The target is a bacterial MEKHLA domain-containing protein.

Target sequence: MPPSAPQTTLLARIDDCYRALSGHDLYCPDAIADRYHWLHAQAPYAILAHDASADPVFFYANRCALRCFKYSEDEMLALPSRLSAAPANRAERQRLLDAVAQRGIADGYSGQRVDKQGNRFVIHDGEVWQLGFGSSAGWGQAALFWPSPRHTVVLA

Starting nanobody, numbered sequentially along the chain: EVQLLESGGGLVQPGGSLRLSCAASGRDASKYTLGWFRQAPGKGREFVATIRGSGGSTYYGDSVKGRFTISRDNSKNTAYLQMNSLRAEDTAVYYCAAIPPNIKNVNFEALYFYWGQGTQVTVSS

All structures and binding outcomes described here are computed predictions, not measurements.

## Variant 1: position 103

Ile103Phe, in the binder's CDR3 loop, is predicted to bind worse than the starting design, which serves as the first reference. Ile103 rests against the hydrophobic target residues Leu10 and Phe59, whereas the variant cannot be placed reliably on the target. The site may suit a branched aliphatic side chain better than a bulkier, rigid ring. Ile103 stays.

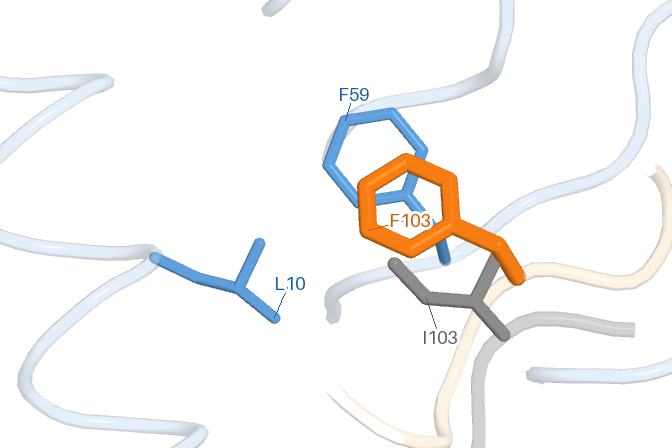
Ile103Phe beside target Leu10 and Phe59, with the old side chain in gray, the new one in orange and target residues in blue. Only one of the repeated predictions is pictured each time, with dashes for its possible hydrogen bonds; some don't hold up in repeat predictions, and the text doesn't count them.

## Variant 2: position 113

Phe113Leu, also in CDR3, ranks higher and becomes the reference. The phenylalanine touches target Leu10, Arg13 and Trp139, while the leucine leaves Trp139 and lies along helix residues Thr9, Leu10 and Arg13. Binder Pro100 also gains contact with target Pro6. A smaller hydrophobic side chain may let the loop settle more easily against this helix.

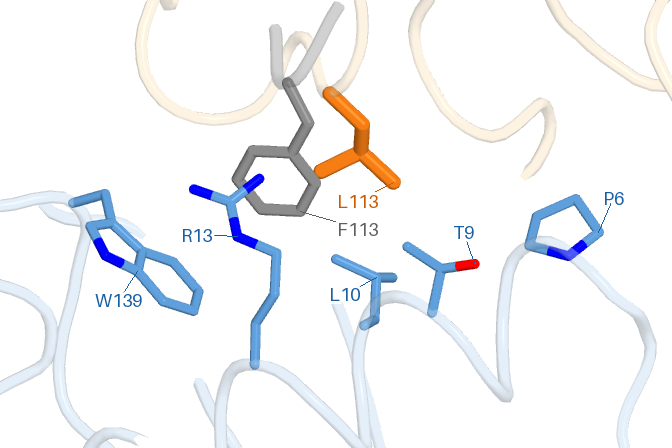
Phe113Leu with target Pro6, Thr9, Leu10, Arg13 and Trp139.

## Variant 3: position 105

The CDR3 replacement Asn105Val is computed to be strongly unfavorable. Asn105 hydrogen-bonds to target Asp51 and Ser53, which a valine side chain cannot do, and no dependable binding mode emerges. Leaving these polar groups without their partner is a likely cause. The reference keeps Asn105.

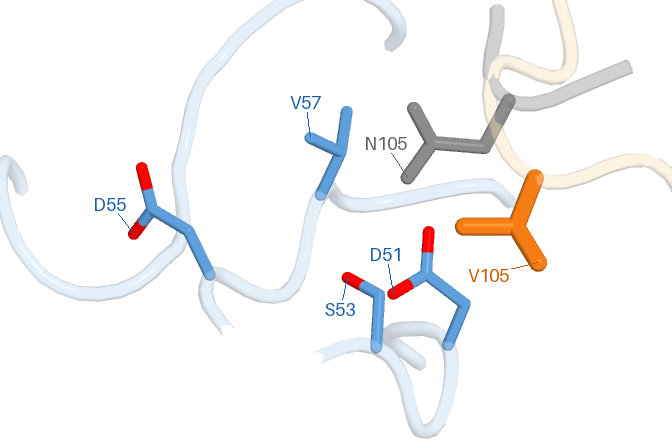
Asn105Val near target Asp51, Ser53, Asp55 and Val57.

## Variant 4: positions 29, 31 and 102

Ala29Ser + Lys31Glu + Asn102Gln, spanning CDR1 and CDR3, ranks far higher, and all three replacements enter the reference. Position 29 has no stable target contact before or after, position 31 stays against target Pro6, and position 102 stays against target Leu77. Elsewhere, binder Phe108 gains contact with target Ser53, while Asn105 loses its hydrogen bond to that serine, and binder Pro100 and Leu113 lose contact with target Leu10. These shifts do not explain so large a gain, and no single replacement can be credited.

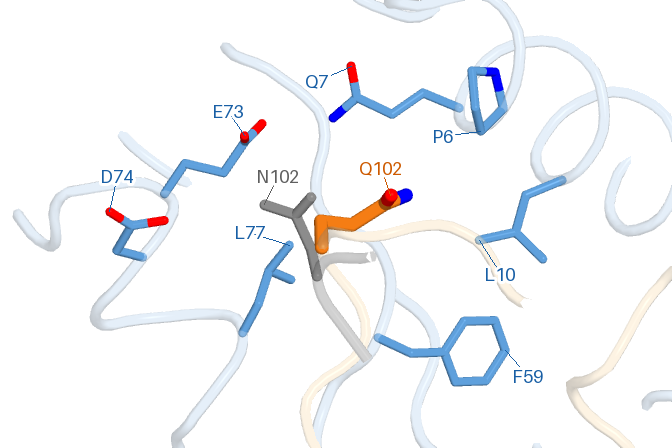
Asn102Gln amid target residues including Leu10, Phe59, Asp74 and Leu77.

## Variant 5: positions 31, 32 and 101

With Glu31Met + Tyr32Trp + Pro101Val, the binder is predicted to bind far worse. In the reference, all three positions gather around target Pro6, but the variant has no trustworthy placement. Reshaping them together plausibly spoils the fit around the proline ring, although their effects cannot be separated. None is retained.

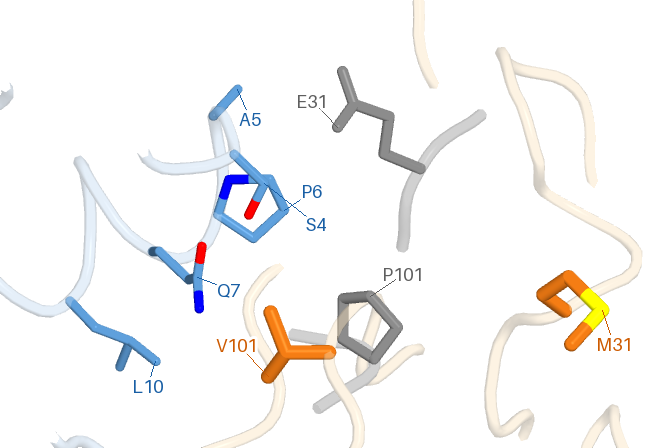
Pro101Val and Glu31Met with target Ser4, Ala5, Pro6, Gln7 and Leu10.

## Variant 6: positions 99, 110 and 113

Ile99Leu + Ala110Pro + Leu113Phe, all in CDR3, ranks lower and is set aside. Position 99 makes no lasting target contact, and position 110 stays on target Trp139. Phe113 gives up target Thr9 and a backbone hydrogen bond to Arg13, lying instead against Leu10, Arg13 and Trp139. Binder Gln102 moves from target Leu77 to Leu10, and binder Pro100 leaves target Pro6. Given variant 2, the restored phenylalanine is a reasonable suspect.

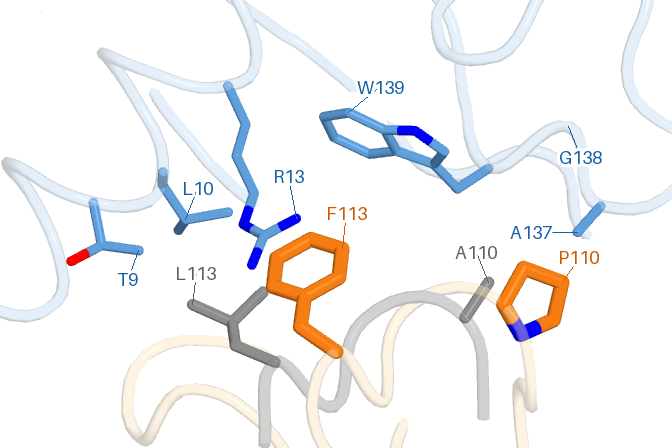
Leu113Phe and Ala110Pro with target residues including Thr9, Leu10, Arg13 and Trp139.

## Variant 7: positions 31 and 104

Glu31Asp + Lys104Glu ranks far worse, leaving the reference unchanged. Binder Glu31 touches target Pro6 and binder Lys104 touches target Ala78, but the variant's pose is too uncertain to assign new contacts. Reversing the charge at 104 could cause repulsion from nearby target Asp74, though this pair alone cannot establish that.

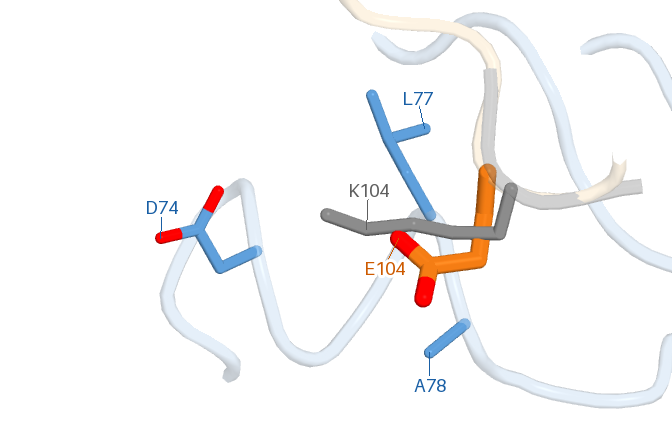
Lys104Glu, laid onto the earlier design's pose, near target Asp74, Leu77 and Ala78.

## Variant 8: positions 33 and 110

Thr33Asn + Ala110Pro is predicted to bind better, and both replacements are carried forward. Neither residue at CDR1 position 33 engages the target steadily, and Pro110 sits on target Trp139 as the alanine does. Binder Pro100 and Leu113 regain target Leu10, and binder Asn105 recovers its hydrogen bond to target Ser53. Proline may stiffen CDR3 in a useful shape, but it also appears in the lower-ranking variant 6, and Asn33 could act indirectly.

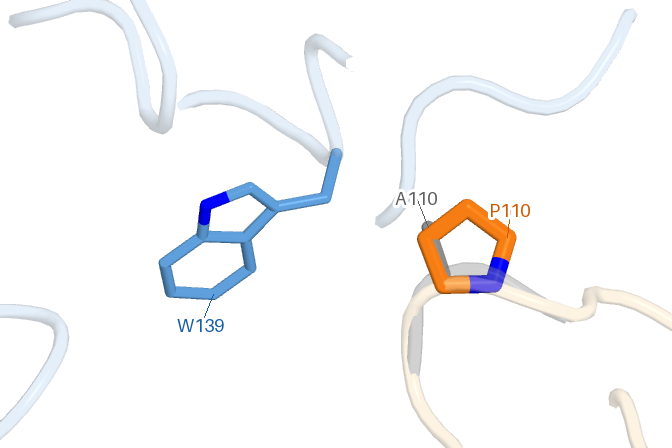
Ala110Pro beside target Trp139.

## Variant 9: position 57

Ser57Thr, in CDR2, ranks about level with the reference. Neither side chain has a persistent contact with the target, so the added methyl group probably has little to act on. The reference keeps Ser57.

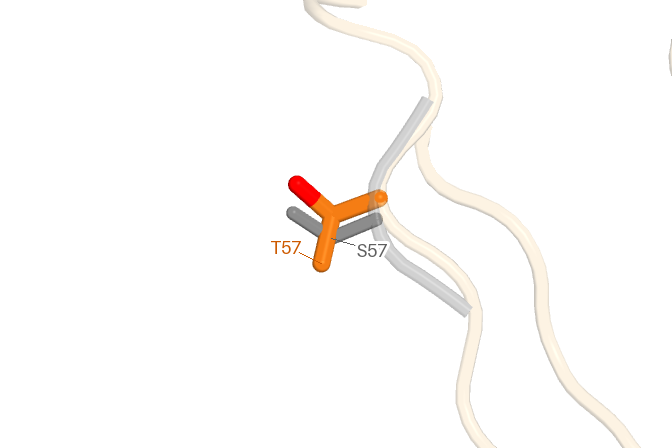
Ser57Thr, with no target residue close enough to be drawn.

## Variant 10: position 110

Pro110Glu is computed to be unfavorable and is not adopted. The glutamate still touches target Trp139, so a lost contact is not the explanation. A charged, flexible side chain may be a poorer partner for the indole ring than a compact nonpolar one, and the backbone also loses proline's restraint.

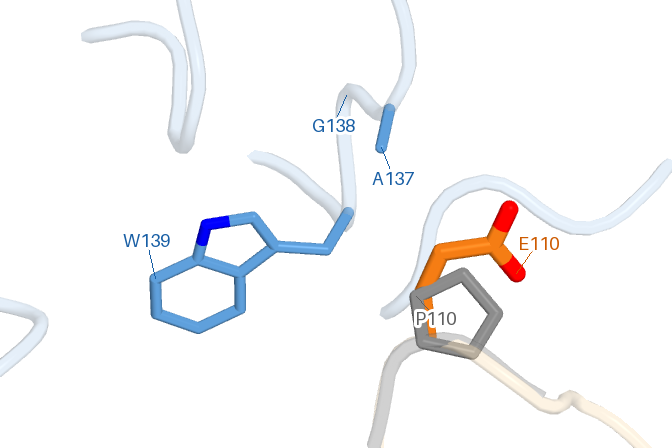
Pro110Glu with target Ala137, Gly138 and Trp139.

## Variant 11: positions 34, 57 and 113

Leu34Met + Ser57Thr + Leu113Phe, one replacement in each CDR, ranks worse, and the reference stands. Positions 34 and 57 lack stable target contacts, and Phe113 meets the same target residues as the leucine: Thr9, Leu10 and Arg13. Binder Tyr32 and Gln102 gain hydrogen bonds to target Thr9 and Ser4, respectively, while binder Pro100, Ile103 and Phe108 lose their respective contacts with target Pro6, Leu10 and Asp51. The larger ring may displace neighboring packing, in line with variants 2 and 6, although Met34 could contribute.

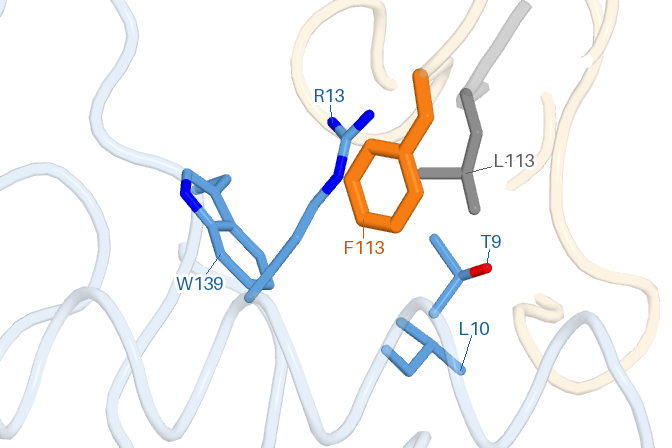
Leu113Phe with target Thr9, Leu10, Arg13 and Trp139.

## Variant 12: positions 108 and 111

The CDR3 pair Phe108Glu + Leu111Glu is predicted to bind far worse and is discarded. In the reference, Phe108 covers target Asp51, Ala52, Ser53 and Trp139, and Leu111 bridges target Phe59 and Trp139. The variant yields no credible complex. Glutamates presumably remove hydrophobic packing from this aromatic patch while bringing negative charge close to Asp51.

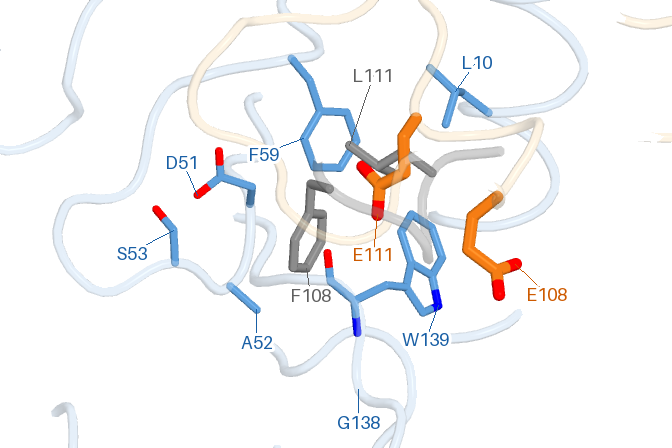
Leu111Glu and Phe108Glu among target residues including Asp51, Ala52, Ser53, Phe59 and Trp139.

## Variant 13: position 32

Tyr32Met, in CDR1, ranks far lower, so the tyrosine stays. Methionine still reaches target Pro6, but its neighbors rearrange. Binder Glu31 loses Pro6 and binder Pro100 loses target Leu10, while binder Asp28 and Leu113 move onto Pro6. Asp28 also trades packing against target Ala5 for a hydrogen bond to its backbone. The flat tyrosine ring may organize this region in a way that flexible methionine cannot.

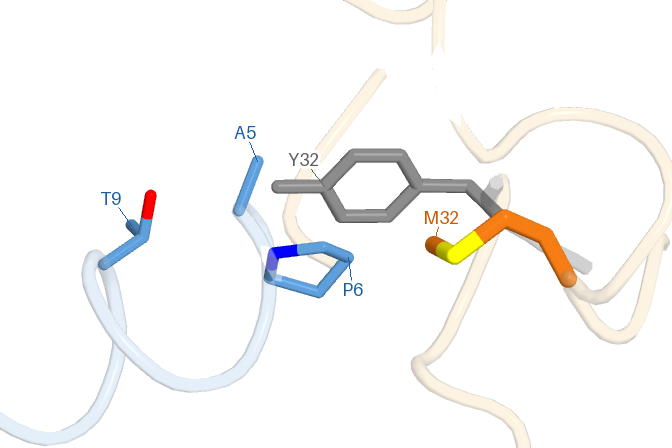
Tyr32Met beside target Ala5, Pro6 and Thr9.

## Variant 14: position 105

Asn105Arg ranks below the reference and is not kept. Like the asparagine, the arginine hydrogen-bonds to target Ser53. It also forms a salt bridge with target Asp51, lies against Asp51 and Val57, and bonds to the backbone of Asp55, while binder Phe108 loses contact with Ser53. The cost of ordering and desolvating a long, charged side chain may outweigh the added interactions. Together with variant 3, this suggests a site suited to a short polar residue.

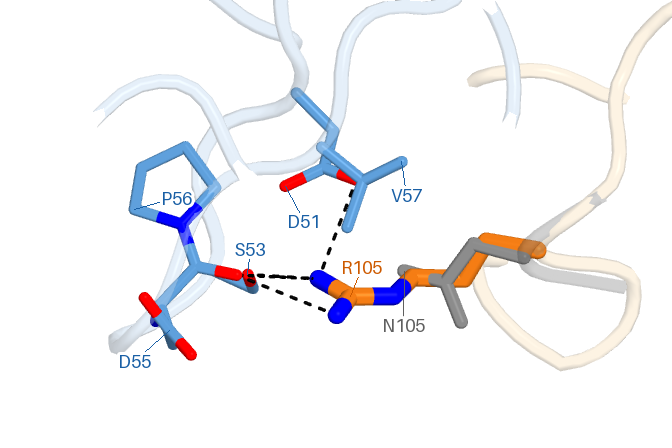
Asn105Arg with target Asp51, Ser53, Asp55, Pro56 and Val57.

## Variant 15: position 31

On its own, Glu31Asp leaves predicted binding essentially unchanged, and Glu31 remains in the reference. Both acidic side chains touch target Pro6, so their difference in length appears unimportant. This points to Lys104Glu as the main liability in variant 7, although that comparison uses an earlier reference.

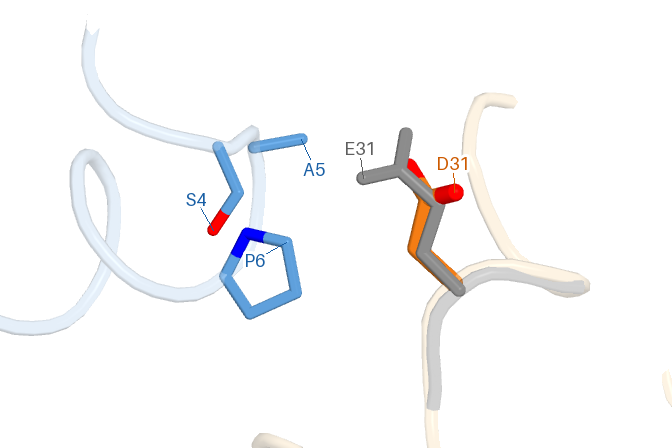
Glu31Asp near target Ser4, Ala5 and Pro6.

## Variant 16: positions 28, 113 and 114

Asp28Asn + Leu113Gly + Tyr114Gln is computed to be highly unfavorable and is dropped. Position 28 stays on target Ala5, and position 114 only grazes target Thr9 in either form. Gly113 loses the leucine's packing along the helix, retaining just a marginal contact with target Arg13. Binder Pro100 leaves target Leu10, and binder Leu111 exchanges target Trp139 for Asp51. The missing side chain at 113 is the likeliest cause, though it is not tested alone.

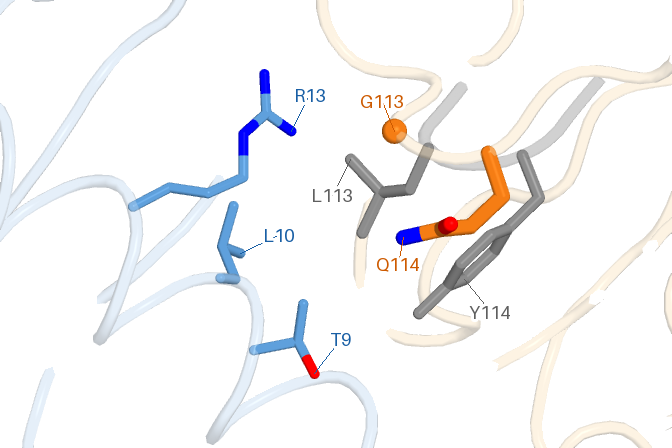
Leu113Gly and Tyr114Gln with target Thr9, Leu10 and Arg13.

## Final design and target preferences

The best design is variant 8, which ranks far higher than the starting nanobody and carries Ala29Ser + Lys31Glu + Thr33Asn + Asn102Gln + Ala110Pro + Phe113Leu. Its interface is predicted with confidence.

Final sequence: EVQLLESGGGLVQPGGSLRLSCAASGRDSSEYNLGWFRQAPGKGREFVATIRGSGGSTYYGDSVKGRFTISRDNSKNTAYLQMNSLRAEDTAVYYCAAIPPQIKNVNFEPLYLYWGQGTQVTVSS

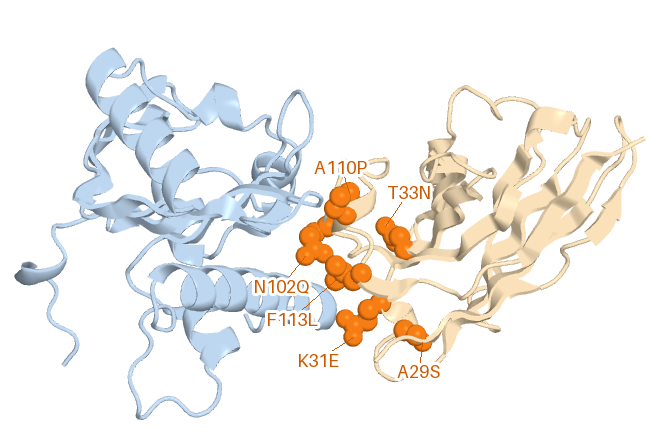
The whole final complex, with the target in pale blue, the binder in pale orange and side chains that differ from the start as orange spheres.

The predictions favor a largely hydrophobic CDR3 surface, supported by CDR1. Along the target helix from Pro6 to Arg13, they favor tyrosine at binder position 32 and leucine, rather than phenylalanine or probably glycine, at 113, with binder Pro100 and Pro101 alongside. Across target Leu10, Phe59 and Trp139, they favor isoleucine at 103, a compact nonpolar residue at 110, and hydrophobic side chains at 108 and 111.

Among the binder's polar positions, the predictions favor asparagine at 105, hydrogen-bonded to target Asp51 and Ser53, and apparently lysine over glutamate at 104. Either acidic residue serves at 31. Ser29, Glu31 and Gln102 are supported only as a group, as are Asn33 and Pro110. The predictions weigh against phenylalanine at 103 or 113, methionine at 32, valine or arginine at 105, and glutamates facing the target's aromatic patch.